Interviewer: The target is acyl-homoserine-lactone synthase, a bacterial enzyme.
Target sequence: MFRLRRRVFKDRLGWTVSVSGDFEIDIYDTLDPTYLLAISEQGTVLGCVRLLPTTGPNMLSDTFAVLLGCKDAPRSEHVLESSRFCVDTERAPQIGHAGVNRATFALFAAMLETMRARGARSIVTVTDTRMERILRRAGWPLERLAPPQVLGQTTALAGLLHDSDRVLEAMYHHAGLDGAVVVLPGAGATAGLVSLEFTAQTG
Starting binder sequence: MTEFDKAFKEILKLFKEIEELLEKVEDNEEFEEEFLEALELFREVYREYKKNPKDVSGFKKVYDFAKRLKQKLEEEINR

Here is the predicted structure of the unmutated complex.
């Protein structure tokens, strides 16, 4: 069974996106999002997350607004939206801290770096209670915007992740990184494909 | 609600209906390729829209293409 491939991600890096063979494309992929990718030395994608500005169309505002209850969706140059966070634990099994994968910490560090580069102070996300537990264990607490709701087979919620020097330093430490690792086209640059280089710890 | 917001919401609804229909059609590879074309067309139109945000006229091409694809899928399901 063949999966839909996204040609839009070849523009900058010349590679075909295939994550766990289950990758799906949606309309939000057409909005020039920023993709943060954790990539091994061999060029294998270990994890990814999608970022969109909240000043334009995004998943929370346009598909999952029910999760906000009576609140308005954030729409600010200082808030980005994240979606489609995933890590391939079979190809990146190394635990960084508290049962959380090293690649996860690297992606969290990249999210913090990117929000800072874009002048944002927080990231809003649609997620579920499983990911909320991972965030808590990783030391990046999620501020719930409304109580969780059952949507299909998941318990979903919207929440905010805030910028913090302490959090970023912890993410670097638990990922085994010495410092900034995100390669961007430039500060304030257009949305596009961004990659990180992730070096696995040898044990 | 802006004219862009209205156009985007109509296209989003239509794309979600197409996704649901694609799950119901056996041997849907050609339809999936057409849906990819609709997504690429939206991307191109959206990029042009950002250059001139008062002009939403380009989204009609996306809507018409997607509407035709939806009709093809409905006919396939109902044959």
């Amino acid at each position: 069974m063949f999966r839909l491939r996204r040609r839009v991600f070849k523009d900058r890096l010349g590679w075909t996106v295939s994550v766990s063979g289950d990758f799906e494309i949606d309309i939000y992929d057409t909005l020039d999002p920023t993709y943060l990718l954790a990539i091994s030395e061999q060029g294998t994608v270990l994890g990814c997350v999608r970022l969109l500005p909240t000043t334009g169309p995004n998943m929370l505002s346009d598909t999952f607004a029910v999760l906000l209850g009576c609140k308005d969706a954030p729409r600010s140059e200082h808030v980005l939206e994240s979606s489609r966070f995933c890590v391939d634990t079979e190809r990146a099994p190394q635990i960084g801290h508290a049962g959380v994968n090293r690649a996860t910490f690297a992606l969290f560090a990249a999210m913090l770096e990117t929000m800072r580069a874009r002048g944002a102070r927080s990231i809003v996300t649609v997620t579920d209670t499983r990911m909320e537990r991972i965030l808590r264990r990783a030391g990046w607490p999620l501020e719930r915007l409304a109580p969780p709701q059952v949507l299909g087979q998941t318990t979903a919620l919207a929440g905010l992740l805030h910028d913090s020097d302490r959090v970023l330093e912890a993410m670097y430490h638990h990922a085994g990184l010495d410092g900034a690792v995100v390669v961007l086209p430039g500060a304030g640059a257009t949305a596009g494909l961004v990659s990180l280089e992730f070096t696995a710890q040898t044990g | 609600m802006t004219e862009f917001d209205k156009a985007f919401k109509e296209i989003l609804k239509l794309f979600k209906e197409i996704e649901e229909l694609l799950e119901k059609v056996e041997d849907n590879e050609e339809f999936e390729e057409e849906f990819l074309e609709a997504l690429e067309l939206f991307r191109e139109v959206y990029r042009e829209y950002k250059k001139n945000p008062k002009d939403v006229s380009g989204f009609k091409k996306v809507y018409d293409f997607a509407k035709r694809l939806k009709q093809k899928l409905e006919e396939e399901i109902n044959r």
Every structure and binding outcome discussed here is computed by a structure prediction model, and none is measured. Take D5E+F35R+R47H, made on the starting design. Is this mutant going to bind the target worse?

Designer: At the start, the binder's Asp5 and Phe35 have no lasting contact with the target, while Arg47 lies against the target's Asp32 and forms a salt bridge with it. The prediction is no, better, so all three swaps carry forward. Arg35's side chain now hydrogen-bonds to the backbone of the target's Ile25, Glu5 still touches nothing steadily, and His47 only grazes Asp32. The pose shifts: Leu39 gains contact with Asp26, and Lys16 loses its hydrogen bond to Thr63. Arg35's new bond may help, but no swap is tested alone.

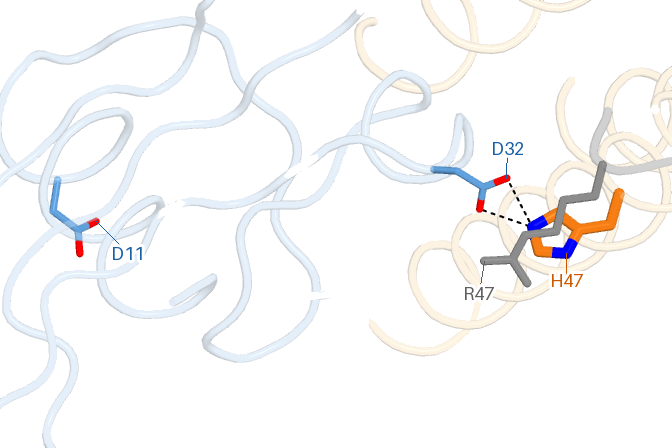
Close-up of R47H near the target's Asp11 and Asp32, with the old side chain gray, the new one orange and the target blue. Only one of the repeated predictions is pictured each time, with dashes for its possible hydrogen bonds; the description keeps to bonds found in a majority of the models.

Interviewer: Next, F8K+E32D+R35S on that incumbent. Estimate whether it improves, impairs or maintains the predicted binding.

Designer: Phe8 sits on helix 1 against the target's Ile27, Leu31, Pro57 and Asp62. On helix 2, Glu32 touches Ser20 and Arg35 holds the Ile25 backbone. The swaps are predicted to impair binding, by a large margin, and the incumbent stays. The modelled pose is too uncertain to read new contacts. Lysine puts a charge where an aromatic ring met Ile27 and Leu31, which is a plausible cost, though three swaps came together.

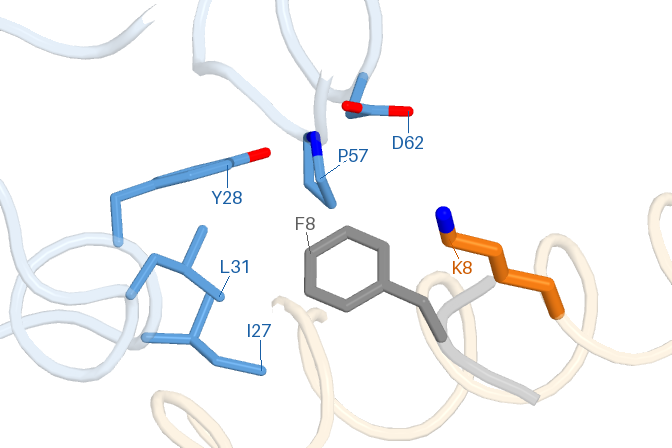
Close-up of F8K laid onto the earlier pose, with the target's Ile27, Tyr28, Leu31, Pro57 and Asp62.

Interviewer: Now E23Q+R35P. Is this binder a worse binder than the incumbent?

Designer: Glu23 only brushes the target's Lys10 and Thr16, and Arg35 bonds to the Ile25 backbone. Yes, it is predicted to bind far worse, so the incumbent stays. Neither new residue keeps a steady contact, the pose shifts, and Leu39 loses Asp26. Proline's side chain can't replace arginine's hydrogen bond, which probably matters here.

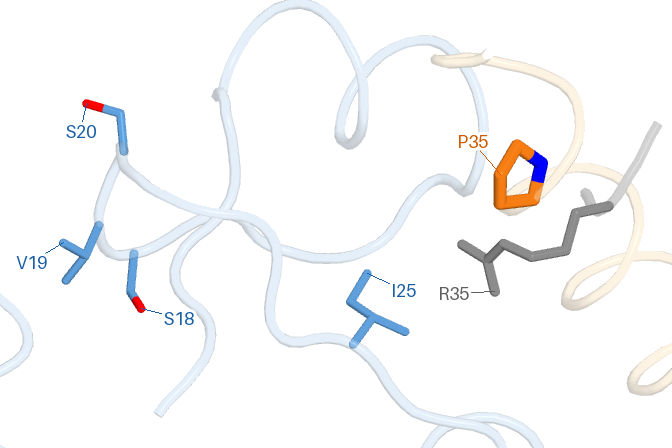
Close-up of R35P beside the target's Ser18, Val19, Ser20 and Ile25.

Interviewer: What's the likely effect of E23W+R35S?

Designer: It changes the same two residues: Glu23, with its faint touch on Lys10 and Thr16, and Arg35, with its bond to Ile25. The model expects a large loss in binding, and the incumbent stays. Trp23 does settle against the target's Lys10, but Ser35 reaches nothing steadily and Leu39 again loses Asp26. Serine is much shorter than arginine, so the lost Ile25 bond may outweigh the new tryptophan contact.

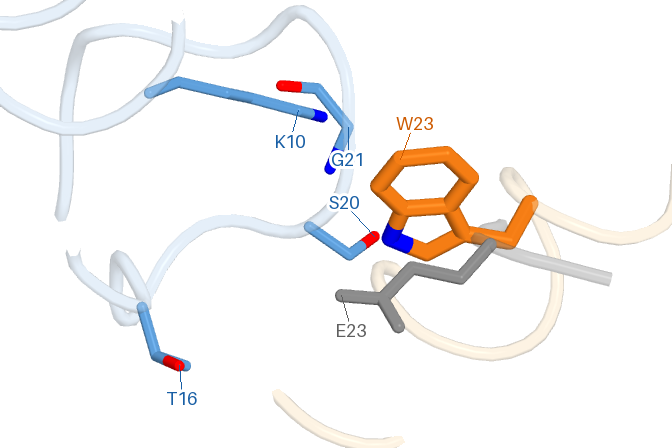
Close-up of E23W near the target's Lys10, Thr16, Ser20 and Gly21.

Interviewer: Would L12N+K16L be a gain or a loss for binding to the target?

Designer: Both sit on helix 1. Leu12 lies against the target's Asp62, and Lys16 against Thr63. It's a predicted gain, and both swaps join the incumbent. Asn12's side chain hydrogen-bonds to the backbone of Asp62, Leu16 just grazes Thr63, and the binder's Lys9 picks up a salt bridge with Asp62. A polar asparagine probably suits Asp62 better than leucine does, though K16L came along with it.

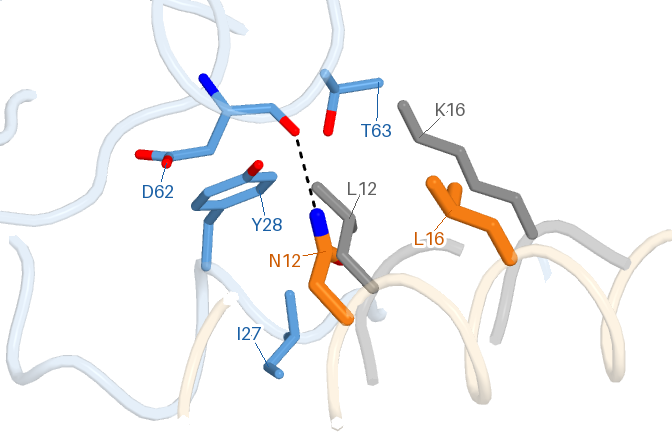
Close-up of L12N and K16L with the target's Ile27, Tyr28, Asp62 and Thr63.

Interviewer: Is the E32H+R35L+K50Y mutant going to bind the target worse?

Designer: In the incumbent, Glu32 touches the target's Ser20, Arg35 bonds to the Ile25 backbone, and Lys50 forms a salt bridge with Asp32. Yes, far worse by prediction, and the incumbent stays. His32 gains contact with Val19 and Ser20 plus a side-chain hydrogen bond to Val19's backbone. Asn12 also reaches Ile27 and Thr63. But Leu35 scarcely meets Ser18, Tyr50 meets nothing steadily, and Lys9 loses Asp62. Neutral tyrosine can't pair with Asp32's charge, which is one likely cost among several.

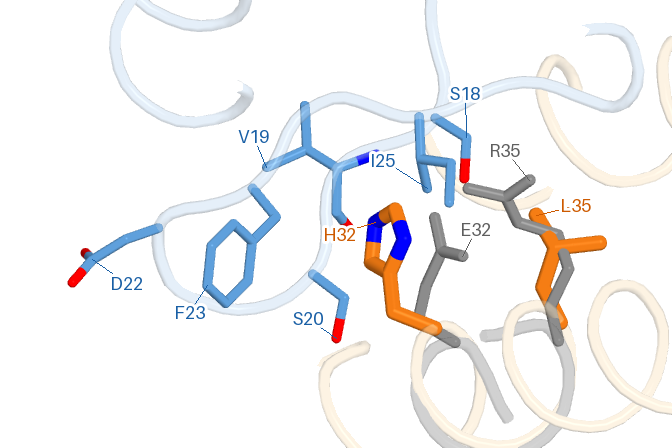
Close-up of E32H and R35L near the target's Ser18, Val19, Ser20, Asp22, Phe23 and Ile25.

Interviewer: Estimate whether F8L+F15M+L36H improves, impairs or maintains the predicted binding.

Designer: Phe8 covers the target's Ile27, Tyr28, Leu31, Pro57 and Asp62, Phe15 lies against Ile27, and Leu36 faintly touches Ile25. This mutant is predicted to impair binding, severely, and the incumbent stays. Leu8 keeps only Ile27 and Pro57, Met15 has no lasting contact, and His36 rests on Ile25. The pose shifts, and both Lys9 and Asn12 let go of Asp62, though Asn12 gains Ile27 and Thr63. Leucine is smaller than phenylalanine and probably covers too little.

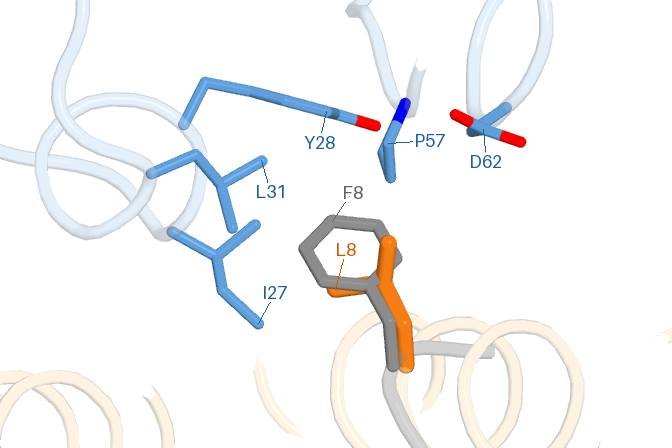
Close-up of F8L with the target's Ile27, Tyr28, Leu31, Pro57 and Asp62.

Interviewer: And L39K+F42Y: is it a worse binder than the incumbent?

Designer: These are neighbours on helix 2. Leu39 lies against the target's Asp26, Ile27 and Thr30, and Phe42 against Ile27, Thr30 and Leu31. Yes, much worse by prediction, and the incumbent stays. The model doesn't settle on a pose, so the new contacts are unknown. Both swaps add polarity beside Ile27, which may be the problem.

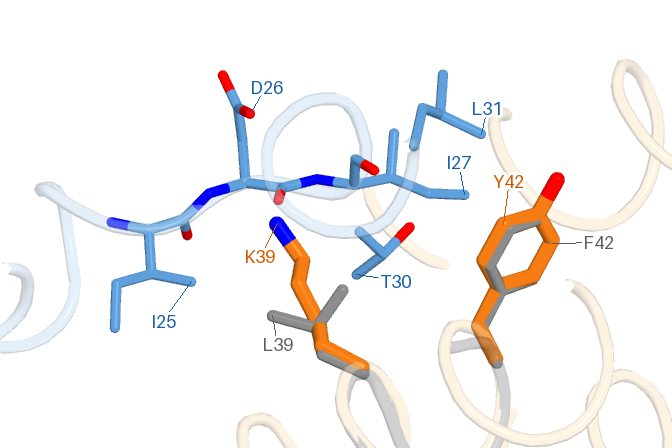
Close-up of L39K and F42Y laid onto the earlier pose, with the target's Ile25, Asp26, Ile27, Thr30 and Leu31.

Interviewer: What's the likely effect of F4R+F8D+I11V?

Designer: Phe4 sits on the target's Pro57, Phe8 on its five-residue patch from Ile27 to Asp62, and Ile11 barely reaches Ile27. The expected effect is a large loss in binding, and the incumbent stays. The binder lands in a different pose, and none of the three new residues holds a target contact. Aspartate at position 8 would bring a negative charge towards Asp62, a likely repulsion.

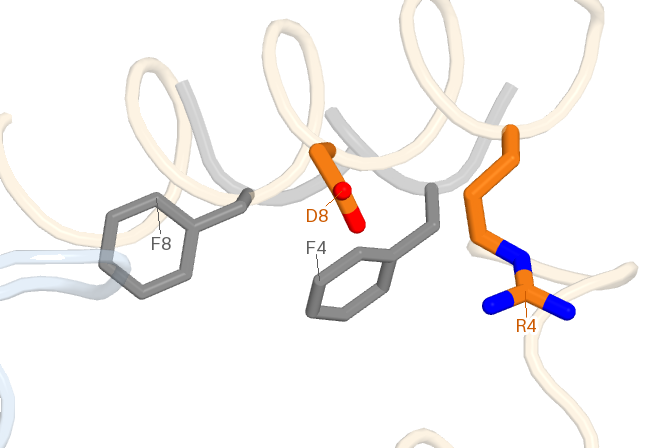
Close-up of F8D and F4R with the old binder laid onto the new pose, where no target residue is close enough to draw.

Interviewer: Would E5V+E32R+Y46F be a gain or a loss?

Designer: Glu5 now has a salt bridge with the target's Arg75, Glu32 touches Ser20, and Tyr46 lies against Leu31. It's a loss, and a large one, by prediction, so the incumbent stays. Arg32 makes several contacts with Val19 and Ser20, Phe46 covers Leu31 and Asp32, and Arg35 reaches Ser18. Against that, Val5 holds nothing, Lys9 loses Asp62, and His47 loses Asp32. Uncharged valine can't pair with Arg75, which probably contributes.

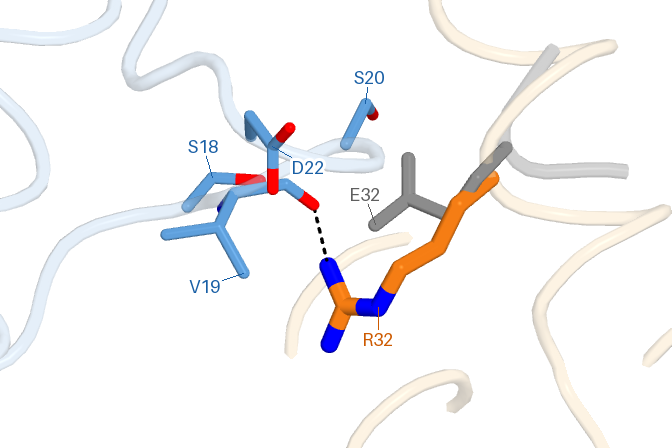
Close-up of E32R near the target's Ser18, Val19, Ser20 and Asp22.

Interviewer: Is F8Y+R43F+Y46L going to bind the target worse?

Designer: Phe8 holds its usual patch, Arg43 lies against the target's Thr30, and Tyr46 against Leu31. Yes, far worse is the prediction, and the incumbent stays. No trustworthy pose emerges, so contacts can't explain the result. Tyrosine's hydroxyl may sit poorly where Phe8 meets Ile27 and Leu31, but the other two swaps could matter as much.

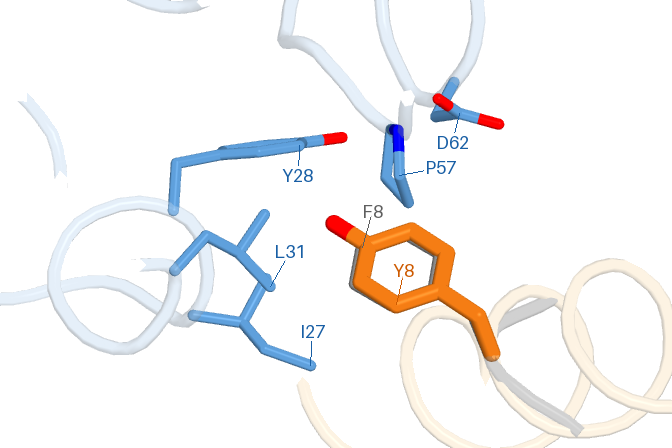
Close-up of F8Y laid onto the earlier pose, with the target's Ile27, Tyr28, Leu31, Pro57 and Asp62.

Interviewer: Estimate whether F4Y+K9R+A66V improves, impairs or maintains the predicted binding.

Designer: Phe4 rests on the target's Pro57, Lys9 has its salt bridge with Asp62, and Ala66, on helix 3, touches nothing steadily. This mutant is predicted to bind better, and all three swaps carry forward. Tyr4 stays on Pro57, Arg9 loses the Asp62 bridge, and Val66 remains without contact. Meanwhile Asn12 gains a hydrogen bond to Thr63, and Leu16 settles against that same residue. Those gains may help, but the contacts don't fully account for the result.

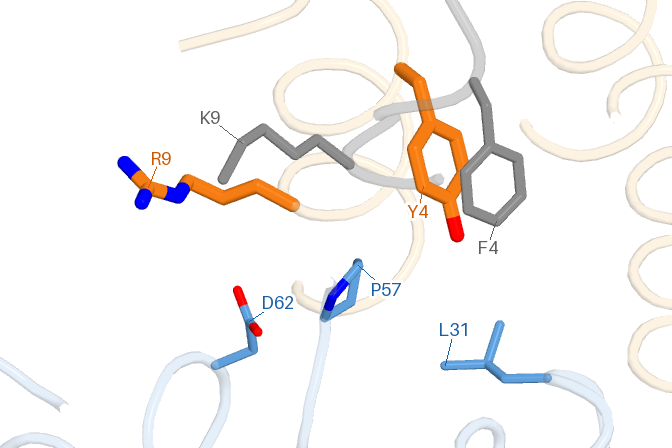
Close-up of F4Y and K9R near the target's Leu31, Pro57 and Asp62.

Interviewer: On the new incumbent, E5Q+F8Y. Is it a worse binder?

Designer: Glu5 pairs with the target's Arg75, and Phe8 covers Ile27, Tyr28, Leu31, Pro57 and Asp62. Yes, it is predicted to bind far worse, so the incumbent stays. The new contacts can't be read with any confidence. Glutamine has no charge to offer Arg75, a plausible part of the loss.

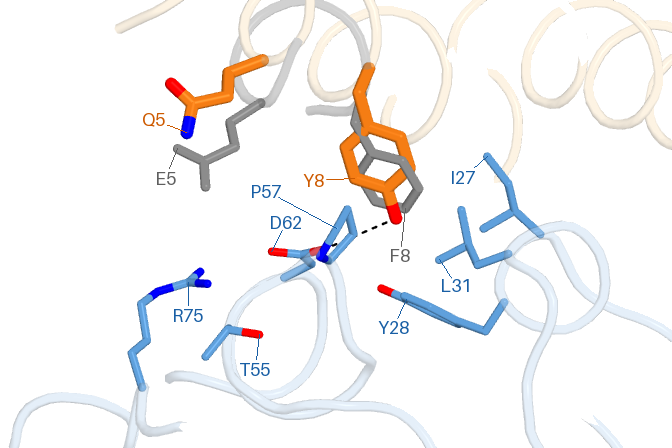
Close-up of F8Y and E5Q with the target's Ile27, Tyr28, Leu31, Thr55, Pro57, Asp62 and Arg75.

Interviewer: What's the likely effect of L39T+R43Q+Y46W?

Designer: Leu39 lies against the target's Ile25, Asp26, Ile27 and Thr30, Arg43 against Thr30, and Tyr46 against Leu31. A large loss in binding is expected, and the incumbent stays. Again the modelled pose is unreliable. Threonine is smaller and more polar than leucine, so it probably serves Ile25 and Ile27 less well.

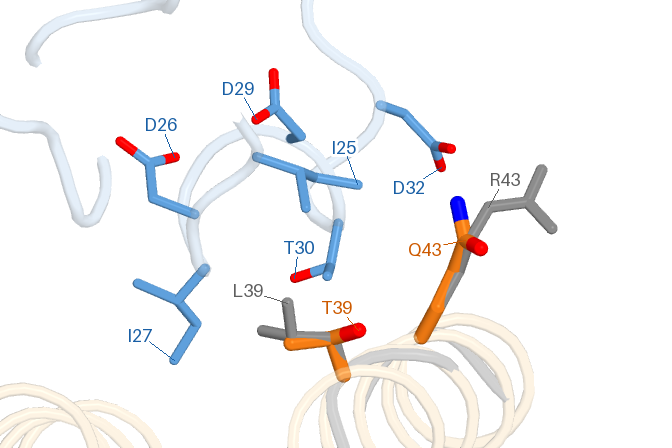
Close-up of L39T and R43Q laid onto the earlier pose, with the target's Ile25, Asp26, Ile27, Asp29, Thr30 and Asp32.

Interviewer: Would F8L+E32D+R43W be a gain or a loss?

Designer: Phe8 holds the same patch, Arg43 touches the target's Thr30, and Glu32 no longer has a steady contact. It's a loss by prediction, again large, and the incumbent stays. The pose is too doubtful to show what replaces the old contacts. Leucine's smaller, ringless side chain may again cover too little.

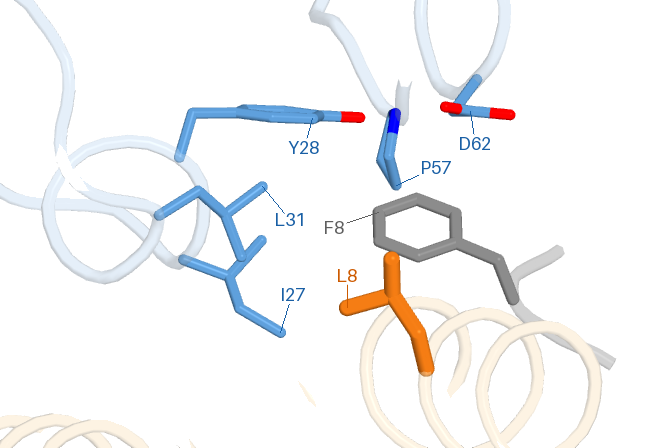
Close-up of F8L with the target's Ile27, Tyr28, Leu31, Pro57 and Asp62.

Interviewer: Is the F42Y+R43I+H47F mutant going to bind the target worse?

Designer: Phe42 lies against the target's Ile27 and Leu31, Arg43 against Thr30, and His47 hydrogen-bonds to Asp32. Yes, far worse by prediction, and the incumbent stays. Tyr42 does gain a hydrogen bond to Thr30, and Ile43 meets Ile25, but Phe47 holds nothing. The pose shifts, costing Glu5 its Arg75 bridge and Phe8 its Asp62 contact. Phenylalanine's side chain can't hydrogen-bond to Asp32 as histidine's does, a likely factor.

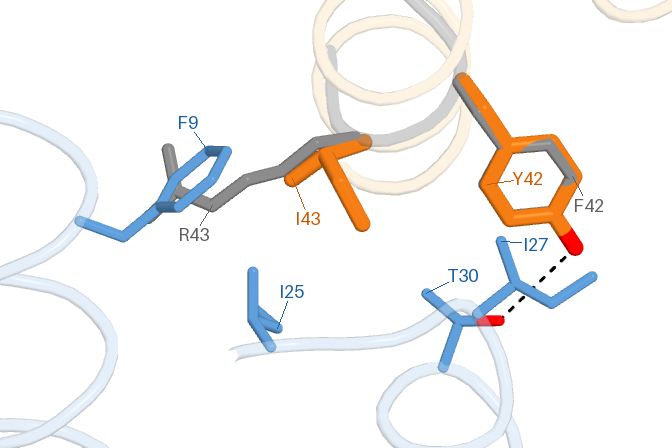
Close-up of F42Y and R43I with the old binder laid onto the new pose, beside the target's Phe9, Ile25, Ile27 and Thr30.

Interviewer: Which design is best overall?

Designer: The last incumbent, which is the start plus F4Y+D5E+K9R+L12N+K16L+F35R+R47H+A66V. It is predicted to bind far better than the start.
Final binder sequence: MTEYEKAFREINKLFLEIEELLEKVEDNEEFEEERLEALELFREVYHEYKKNPKDVSGFKKVYDFVKRLKQKLEEEINR

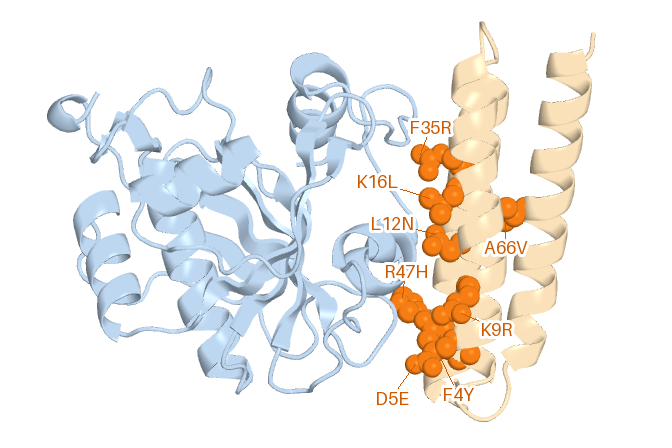
The whole final complex, with the target pale blue, the binder pale orange and the side chains that differ from the start as orange spheres.

Interviewer: So what does this target want from a binder?

Designer: The predictions favor a greasy core around the target's Ile27, built from Phe8, Phe15, Leu39 and Phe42. Every mutant that changes one of them is predicted far worse, including those with leucine or tyrosine at position 8 and tyrosine at 42. Around that core they favor polar and charged partners: Glu5 for Arg75, Asn12 for Asp62 and Thr63, Arg35 for the Ile25 backbone, and His47 and Lys50 for Asp32. Position 4 accepts either phenylalanine or tyrosine on Pro57, while the one mutant with arginine there is predicted to do badly. Arg43 and Tyr46 also look best left alone.

What to avoid is charge or lost bulk in the core, and neutral residues where a salt bridge stands. Position 9 is an exception, since its bridge to Asp62 goes in a mutant predicted to be better. Extra contacts from positions 23 and 32 never rescue a mutant that loses others. The doubt is that every mutant combines swaps, so these are patterns, not proof for any single residue.